The target was a heavy-metal-associated domain-containing protein: MKKKFKLEDLDCANCAAKMEDAIKKIPGVNDASVSFMTQKMSIDAEDAKFDEIMKEVVAVCAKVEPDCKILF

The starting binder was an antibody Fv: VH: QVQLQQPGAELVKPGASVKLSCKASGYTFINYYMNWVKQRPGQGLEWIGNIFPYFGLTHYNEKFKNKATLTVDTSSSTAYMQLSSLTSDDSAVYYCANGLHYRYYWGQGTLVTVSA VL: DIVMTQAAPSVPVTPGESVSISCRSSKSLVAASGYSQLYWFLQRPGQSPQLLIYRASNRDSGVPDRFSGSGSGTAFTLRISRVEAEDVGVYYCLQALGLPLTFGAGTKLELK

Predicted starting complex, target first:
């Protein structure tokens, strides 16, 4: 399953790259992209575990940039 | 206008439980952590924990994990904190506070008084 | 746990004076973003806390420019130029880098 999400308050391109790298390491994530310029992310992950994976994505992104929000 | 509405006071007996509410308006409730903070009379601020409403994902200060339980009702945009096994040490003002756009908006607080 | 230290429990001030309030953390508050996750709040008597400064140096909307935050890493200062009577209250710093979130013990600004 592949879904796209809008982001709020992603303040630097390096933060976007760190988020993307951290998300790619989550078990069950096939691919991820985080774009500073468009303020969007794309997550491709296992269908059956997608919600569990997104819960971990939220936790991981908070560690990289606590003020950045994922809009569901 | 972001608003967090809390009841002003709760009078409760030792050993009982109380469920405090925090009704949110003016923003998309499910997308932002809700924090809970304790302040005993004449004392400082102490973070209890938070909850991410979309997933019900909670984080607790270890000091409070056997005292407080955080929940949400997303249909009413309301966060809850249940305090269990109340003692006089639990008498305090309890605030909810969110984190939006680099900001923390606070409720007015609920004064919990534990009295026989 | 990240320990936040506000060494001065109170600061007496005369209206029109400038004052500084210190806050130190036991660990660097610099997030992966490069920003310091340090916040300043004012709690006026009988009120809930109000955000003054976010990310160490950014004033919240509607906060007068006589309030300024500075510092990075582990040492932070809130400066209040030309103190007014309405500035009386307790000032708290908060770190939001790591869980549990932790506050300083507060610094009370009192009129002399």
């Amino acid at each position: 399953m592949k879904k796209k999400f809008k982001l709020e308050d992603l303040d630097c391109a390096n933060c976007a790259a760190k988020m993307e790298d951290a998300i790619k390491k989550i078990p069950g994530v096939n691919d991820a992209s985080v774009s500073f310029m468009t303020q969007k992310m794309s997550i491709d992950a296992e269908d059956a575990k997608f919600d569990e994976i997104m819960k971990e994505v939220v936790a991981v992104c908070a560690k990289v940039e606590p003020d950045c929000k994922i809009l569901f | 206008q972001v608003q967090l509405q809390q009841p002003g006071a709760e009078l409760v007996k030792p050993g009982a439980s109380v469920k405090l509410s925090c009704k949110a308006s003016g923003y998309t409730f499910i997308n932002y952590y809700m924090n809970w903070v304790k302040q005993r009379p004449g004392q400082g601020l102490e973070w209890i924990g938070n909850i991410f409403p979309y997933f019900g994902l909670t984080h607790y200060n270890e000091k409070f994990k056997n005292k407080a339980t955080l929940t949400v009702d997303t249909s009413s945009s309301t966060a809850y904190m249940q305090l269990s096994s109340l003692t006089s040490d639990d008498s305090a003002v309890y605030y909810c506070a969110n984190g939006l756009h680099y900001r923390y908006y606070w409720g007015q607080g609920t004064l919990v008084t534990v009295s026989a | 746990d990240i320990v936040m230290t506000q060494a001065a429990p109170s600061v007496p001030v005369t209206p029109g004076e400038s004052v500084s309030i210190s806050c130190r953390s036991s660990k660097s508050l610099v997030a992966a973003s490069g920003y310091s996750q340090l916040y300043w709040f004012l709690q006026r008597p009988g009120q809930s806390p109000q955000l003054l400064i976010y990310r160490a140096s950014n004033r919240d909307s509607g906060v007068p420019d006589r309030f300024s935050g500075s510092g990075s890493g582990t040492a932070f200062t809130l400066r209040i130029s030309r103190v007014e009577a309405e500035d009386v209250g307790v000032y708290y710093c908060l770190q939001a880098l790591g869980l549990p979130l932790t506050f300083g013990a507060g610094t009370k600004l009192e009129l002399k």

The site combined an acidic stretch of strand and loops (E8, D9, D11, E65, D67) with a greasier surface, where helix residues M54 and V58 lay near the C-terminal I70, L71 and F72. VH CDR-H1 and CDR-H2 covered the greasy side, while CDR-H3 and VL faced the acidic one. Antibody residues and mutations are tagged VH or VL and numbered sequentially along each chain; untagged residues belong to the target.

Nothing was measured at the bench: every structure was predicted, and every effect was judged from the computed interface. Each step was built on, and compared with, the best design so far, called the baseline.

The first step was VH Y33F/F52R. VH Y33, in CDR-H1, only grazed V58, and VH F52, in CDR-H2, lay against V58 and F72. The pair ranked higher and became the baseline. VH F33 settled onto V58, while VH R52 kept F72 and hydrogen-bonded to the I70 backbone; VL Y35 lost touch with D11. Removing a hydroxyl beside a valine may have helped, but neither mutation was tested alone.

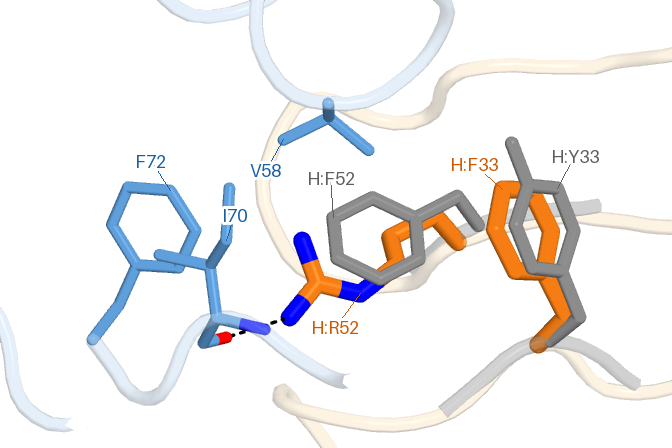
VH Y33F/F52R beside V58, I70 and F72, with old side chains gray, new ones orange and target residues blue. Dashes in these pictures mark polar contacts in a single prediction; the text follows the consensus of the predictions, so the two can differ.

Next came VH G99L, at a CDR-H3 glycine that brushed K69. It ranked far lower, and no reliable complex emerged. With its neighbors as they then were, the loop may have had trouble accommodating a leucine.

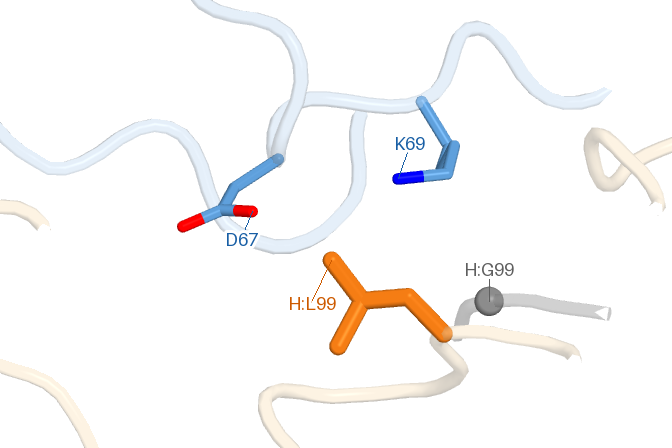
VH G99L with target D67 and K69.

VH G99L was then combined with VL Y39N/A96Y. The glycine skimmed K69, VL Y39 hydrogen-bonded to D67, and VL A96 just reached P66. This too ranked far below the baseline, with the binding mode uncertain. The leucine alone had done as much, so little could be learned about the VL mutations.

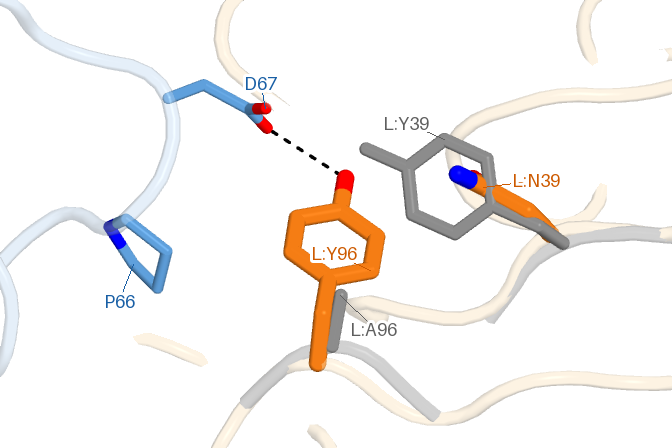
VL Y39N/A96Y with target P66 and D67.

The fourth step joined VH Y32F/F55K to VL S33T. VH Y32 hydrogen-bonded to E8 and leaned on E8 and K69; VH F55 rested against D51, M54, K55 and F72; and VL S33 touched D11 while its backbone bonded to E65. The variant ranked much lower and could not be placed with confidence. One suspect was the lysine, which would have put a charge against M54 and F72, close to the like-charged K55.

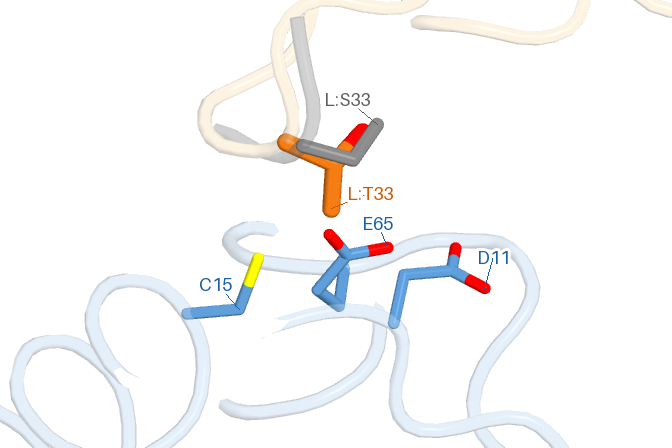
VL S33T, laid onto the baseline pose, with target D11, C15 and E65.

The following step was VH Y32L/R52F/G99L with VL Y39N. It replaced the tyrosine on E8 and K69, the arginine on I70 and F72, the glycine near K69 and the tyrosine bonded to D67. The design ranked higher and all four mutations were carried forward.

VH L32 kept K69 and VH F52 again covered V58 and F72, while VH L99 and VL N39 made no consistent target contact. VH H101 gave up its packing against E8 and its bond to D9, instead meeting K69 and hydrogen-bonding to D67 and the C68 backbone. VH G99L was thus acceptable in this setting, perhaps because the smaller residue at VH 32 left CDR-H3 room to rearrange.

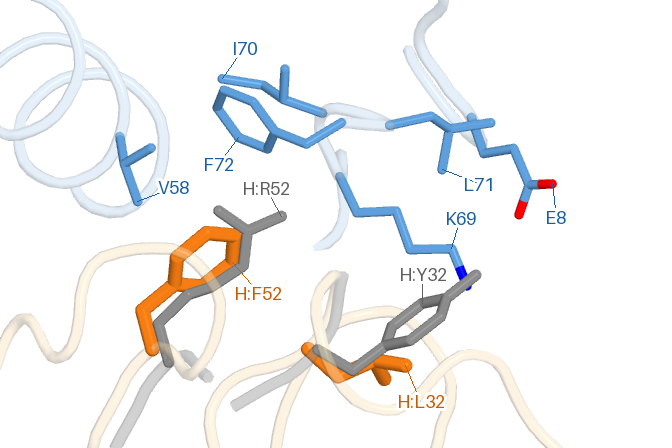
VH Y32L/R52F with target E8, V58, K69, I70, L71 and F72.

VH I30L was tried with VL S33G/R55N. VH I30 was marginally in contact with F72, as was VL S33 with C12, C15 and E65, whereas VL R55, in CDR-L2, formed salt bridges to D11, E65 and D67. The ranking fell steeply, and the prediction offered no dependable arrangement. Taking the positive charge out of that carboxylate cluster seemed the likeliest cause.

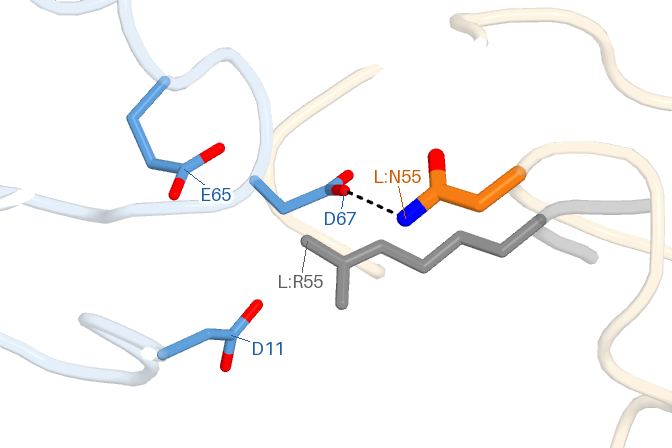
VL R55N with target D11, E65 and D67.

VL A96Y was then made on its own, at the CDR-L3 alanine that scarcely reached P66. It ranked higher and joined the baseline. The tyrosine lay against P66 and D67 and hydrogen-bonded to D67, while VL Q37 lost its bond to that aspartate. Here the gain belonged to one mutation, probably because the ring offered the proline a broad surface and brought a hydroxyl to the carboxylate.

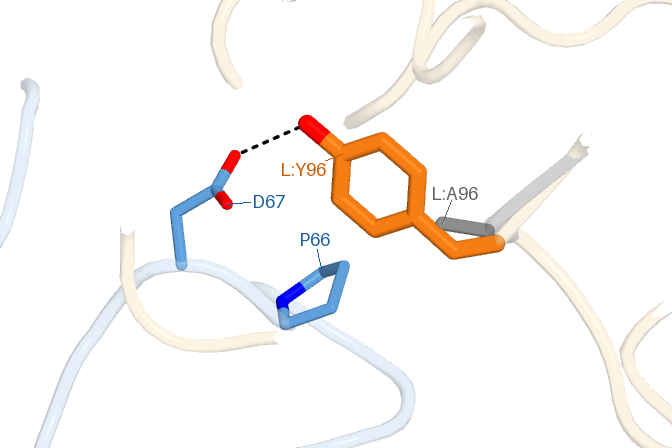
VL A96Y with target P66 and D67.

The eighth step paired VH F52Y, at the ring covering V58 and F72, with VL R55Q, at the arginine bridging D11, E65 and D67. This variant ranked lower. VH Y52 preserved the phenylalanine's contacts, but VL Q55 managed only a hydrogen bond to D67. That pointed to the lost charge, since a neutral amide can donate hydrogen bonds but cannot offset clustered acids.

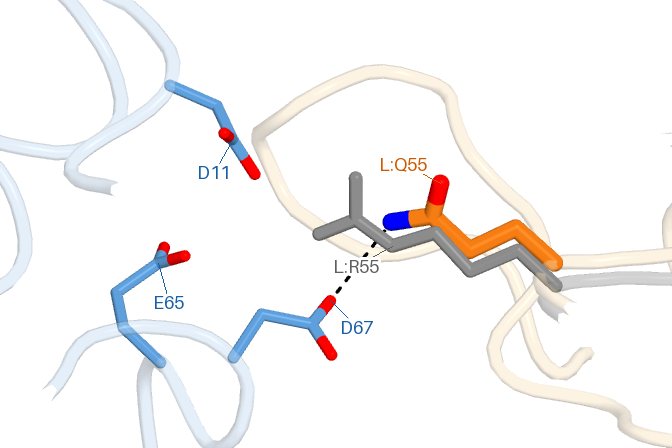
VL R55Q with target D11, E65 and D67.

VH H101L/Y102F altered the tip of CDR-H3. In this baseline the histidine hydrogen-bonded to the backbone of P66 and C68 and touched K69, and the tyrosine lay on D9 and D67. The result ranked far lower. VH L101 touched only D67, VH F102 only D9, and VH N31 slipped off K69. A leucine side chain cannot make hydrogen bonds, which plausibly left the loop without its polar anchor.

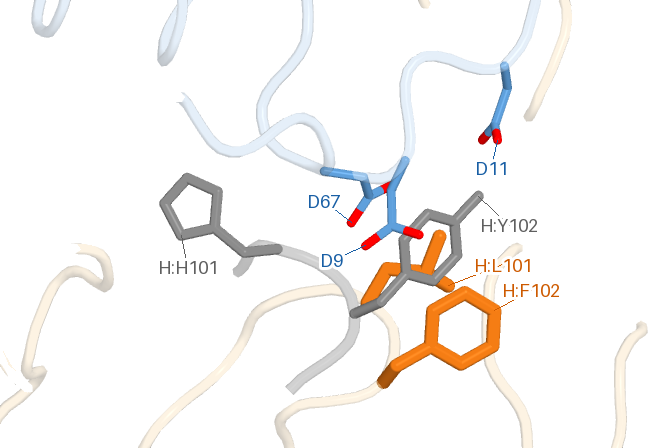
VH H101L/Y102F with target D9, D11 and D67, the earlier binder laid onto the new pose.

Next, VH F55A/L57Q was combined with VL Y96R/L97I. VH F55 spanned D51, M54, K55, V58 and F72, and VH L57 touched V58; VL Y96 held P66 and D67, and VL L97 grazed K63. The design ranked well below the baseline, without a credible docking. Two well-seated rings had gone at once, and either loss could have been responsible.

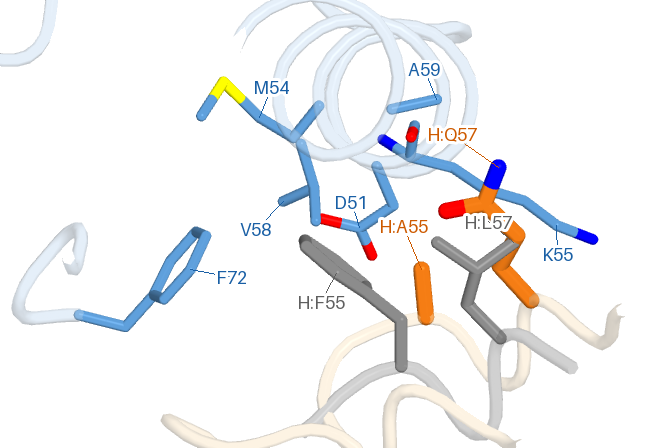
VH F55A/L57Q with target D51, M54, K55, V58, A59 and F72.

VH F55I with VL R55N/L97Q changed the same ring between the helix and F72, the arginine in the acidic cluster and the leucine near K63. It ranked far lower, and its orientation was unresolved. Isoleucine is hydrophobic but lacks a flat face, although the missing VL charge could equally have explained the drop.

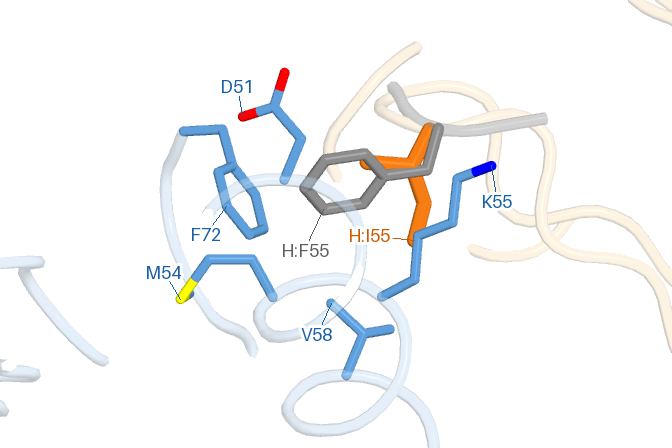
VH F55I, laid onto the baseline pose, with target D51, M54, K55, V58 and F72.

The twelfth step was VH F52L/Y102F/Y104F. VH F52 contacted V58 and F72, VH Y102 contacted D9 and D67, and VH Y104 only skirted D67. The combination ranked higher and became the baseline.

VH L52 retained V58, VH F102 lay across D9, D11 and D67, and VH F104 had no lasting contact. VH H101 returned to E8 and bonded to D9 through both backbone and side chain. Meanwhile VH N31 left K69, and VH F55 and VH L57 left V58. The reseated CDR-H3 may have supplied the gain, though no single mutation could be credited. VH Y102F was evidently tolerable here, which cast more suspicion on VH H101L in the earlier pair.

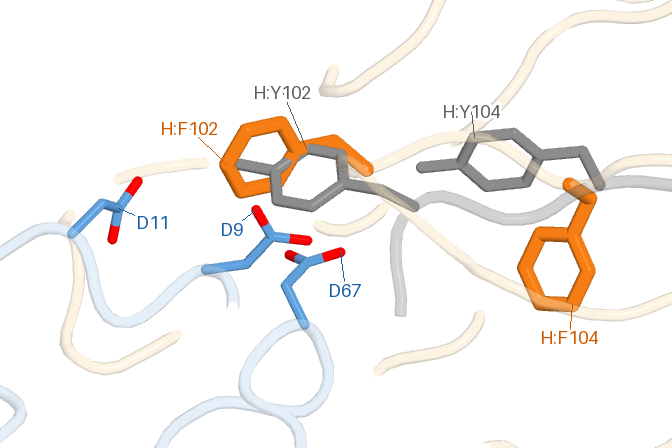
VH Y102F/Y104F with target D9, D11 and D67.

VH N31D was then tested with VL L97F. The asparagine sat against L71 and hydrogen-bonded to the F72 backbone, while the leucine lightly touched P66. A much lower ranking followed, with no trustworthy model of the complex. Aspartate cannot donate a hydrogen bond as the amide can, and it may have been repelled by the target's C-terminus, though the bulkier VL residue was not ruled out.

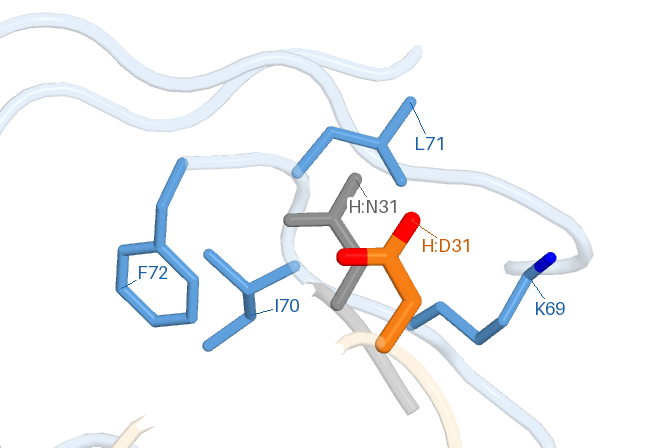
VH N31D with target K69, I70, L71 and F72.

Another step combined VH Y54V with VL A32W/R55H/L97F. VH Y54 lay on F72; VL A32 fitted against C15 and V64, with a backbone-to-backbone bond to V64; VL R55 made its salt bridges; and VL L97 brushed P66. The variant ranked far lower and found no settled position. Tryptophan may have crowded the alanine's niche, and a mostly neutral histidine would have been a poor substitute for arginine, but these effects could not be separated.

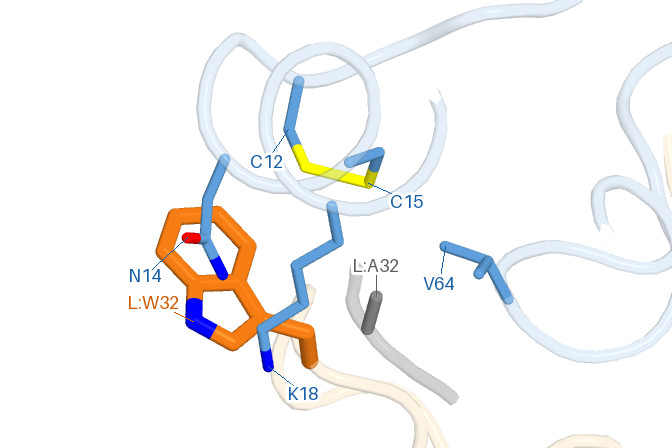
VL A32W, laid onto the baseline pose, with target C12, N14, C15, K18 and V64.

VH F55W with VL L97V enlarged the ring on D51, M54, K55 and F72 and shortened the leucine at the edge of P66. This ranked lower. Both new residues kept their predecessors' partners, and VL Q37 even gained a hydrogen bond to E65, so the contacts did not explain the decline.

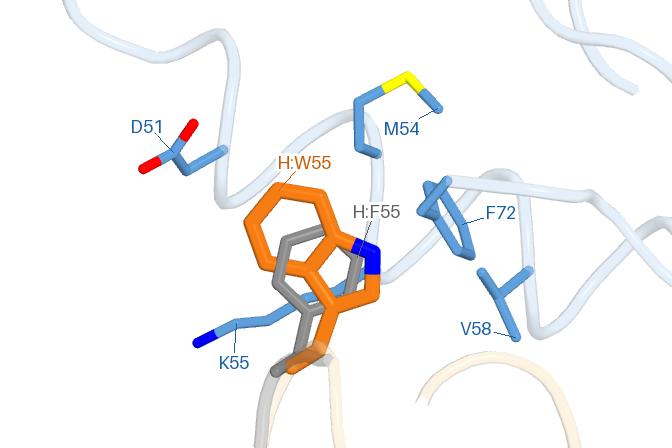
VH F55W with target D51, M54, K55, V58 and F72.

VH F55H/F102Y made two rings more polar, one facing D51, M54, K55 and F72, the other D9, D11 and D67. The design ranked far beneath the baseline, and its placement was unreliable. Earlier baselines had carried tyrosine at VH 102, so histidine against M54 and F72 looked the more probable cause.

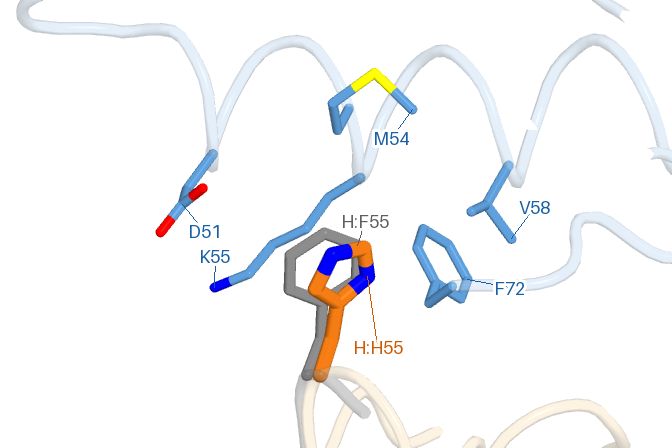
VH F55H, laid onto the baseline pose, with target D51, M54, K55, V58 and F72.

VH H101L/F102R was tried with VL S33W. VH H101 touched E8 and bonded to D9, VH F102 covered D9, D11 and D67, and VL S33 hydrogen-bonded to E65. It ranked far lower, yielding no convincing complex. Arginine might seem suited to those aspartates, but any benefit was apparently outweighed, perhaps by the lost histidine and serine bonds or by the tryptophan's bulk.

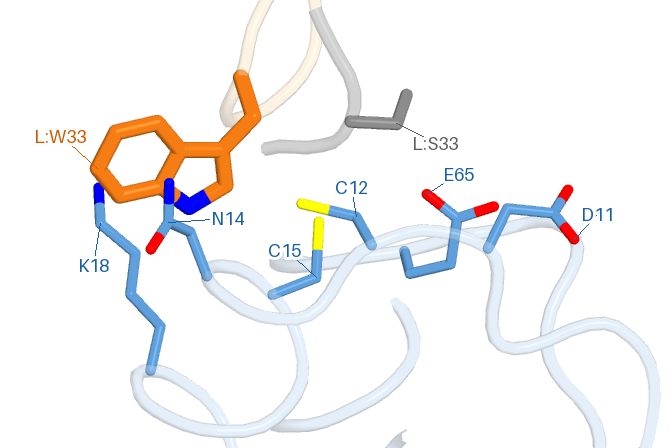
VL S33W with target D11, C12, N14, C15, K18 and E65.

The best design was therefore the one from step twelve, carrying VH Y32L/Y33F/F52L/G99L/Y102F/Y104F and VL Y39N/A96Y. It ranked far higher than the start, and its interface was predicted with confidence.

Its sequence was: VH: QVQLQQPGAELVKPGASVKLSCKASGYTFINLFMNWVKQRPGQGLEWIGNILPYFGLTHYNEKFKNKATLTVDTSSSTAYMQLSSLTSDDSAVYYCANLLHFRFYWGQGTLVTVSA VL: DIVMTQAAPSVPVTPGESVSISCRSSKSLVAASGYSQLNWFLQRPGQSPQLLIYRASNRDSGVPDRFSGSGSGTAFTLRISRVEAEDVGVYYCLQYLGLPLTFGAGTKLELK

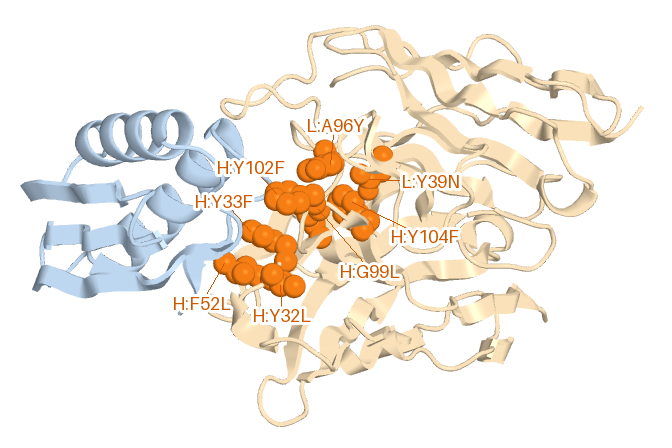
The final complex, with the target pale blue, the binder pale orange and side chains that differ from the start as orange spheres.

On the greasy side of this target, the predictions favored phenylalanine at VH 55 against M54, K55 and F72; every variant replacing it ranked lower, though always alongside other mutations. They also favored nonpolar side chains at VH 33 and VH 52 over V58, with VH Y54 on F72 and a neutral amide at VH 31 bonding to its backbone.

On the acidic side, they favored arginine at VL 55 among D11, E65 and D67, a hydrogen-bonding histidine at VH 101, and an aromatic ring at VH 102. Tyrosine at VL 96, against P66 and D67, was the only gain traced to a single mutation. Small residues remained at VL 32 and VL 33, beside C15, V64 and E65.

The changes to avoid, as far as these mostly combined mutations could show, were neutralizing VL R55, making VH 101 aliphatic, putting polar or charged groups at VH 55 or an acid at VH 31, and crowding CDR-L1 with tryptophan. Leucine at VH 99 was favored only in company with other changes, so a residue's predicted value depended on its neighbors as well as on the target.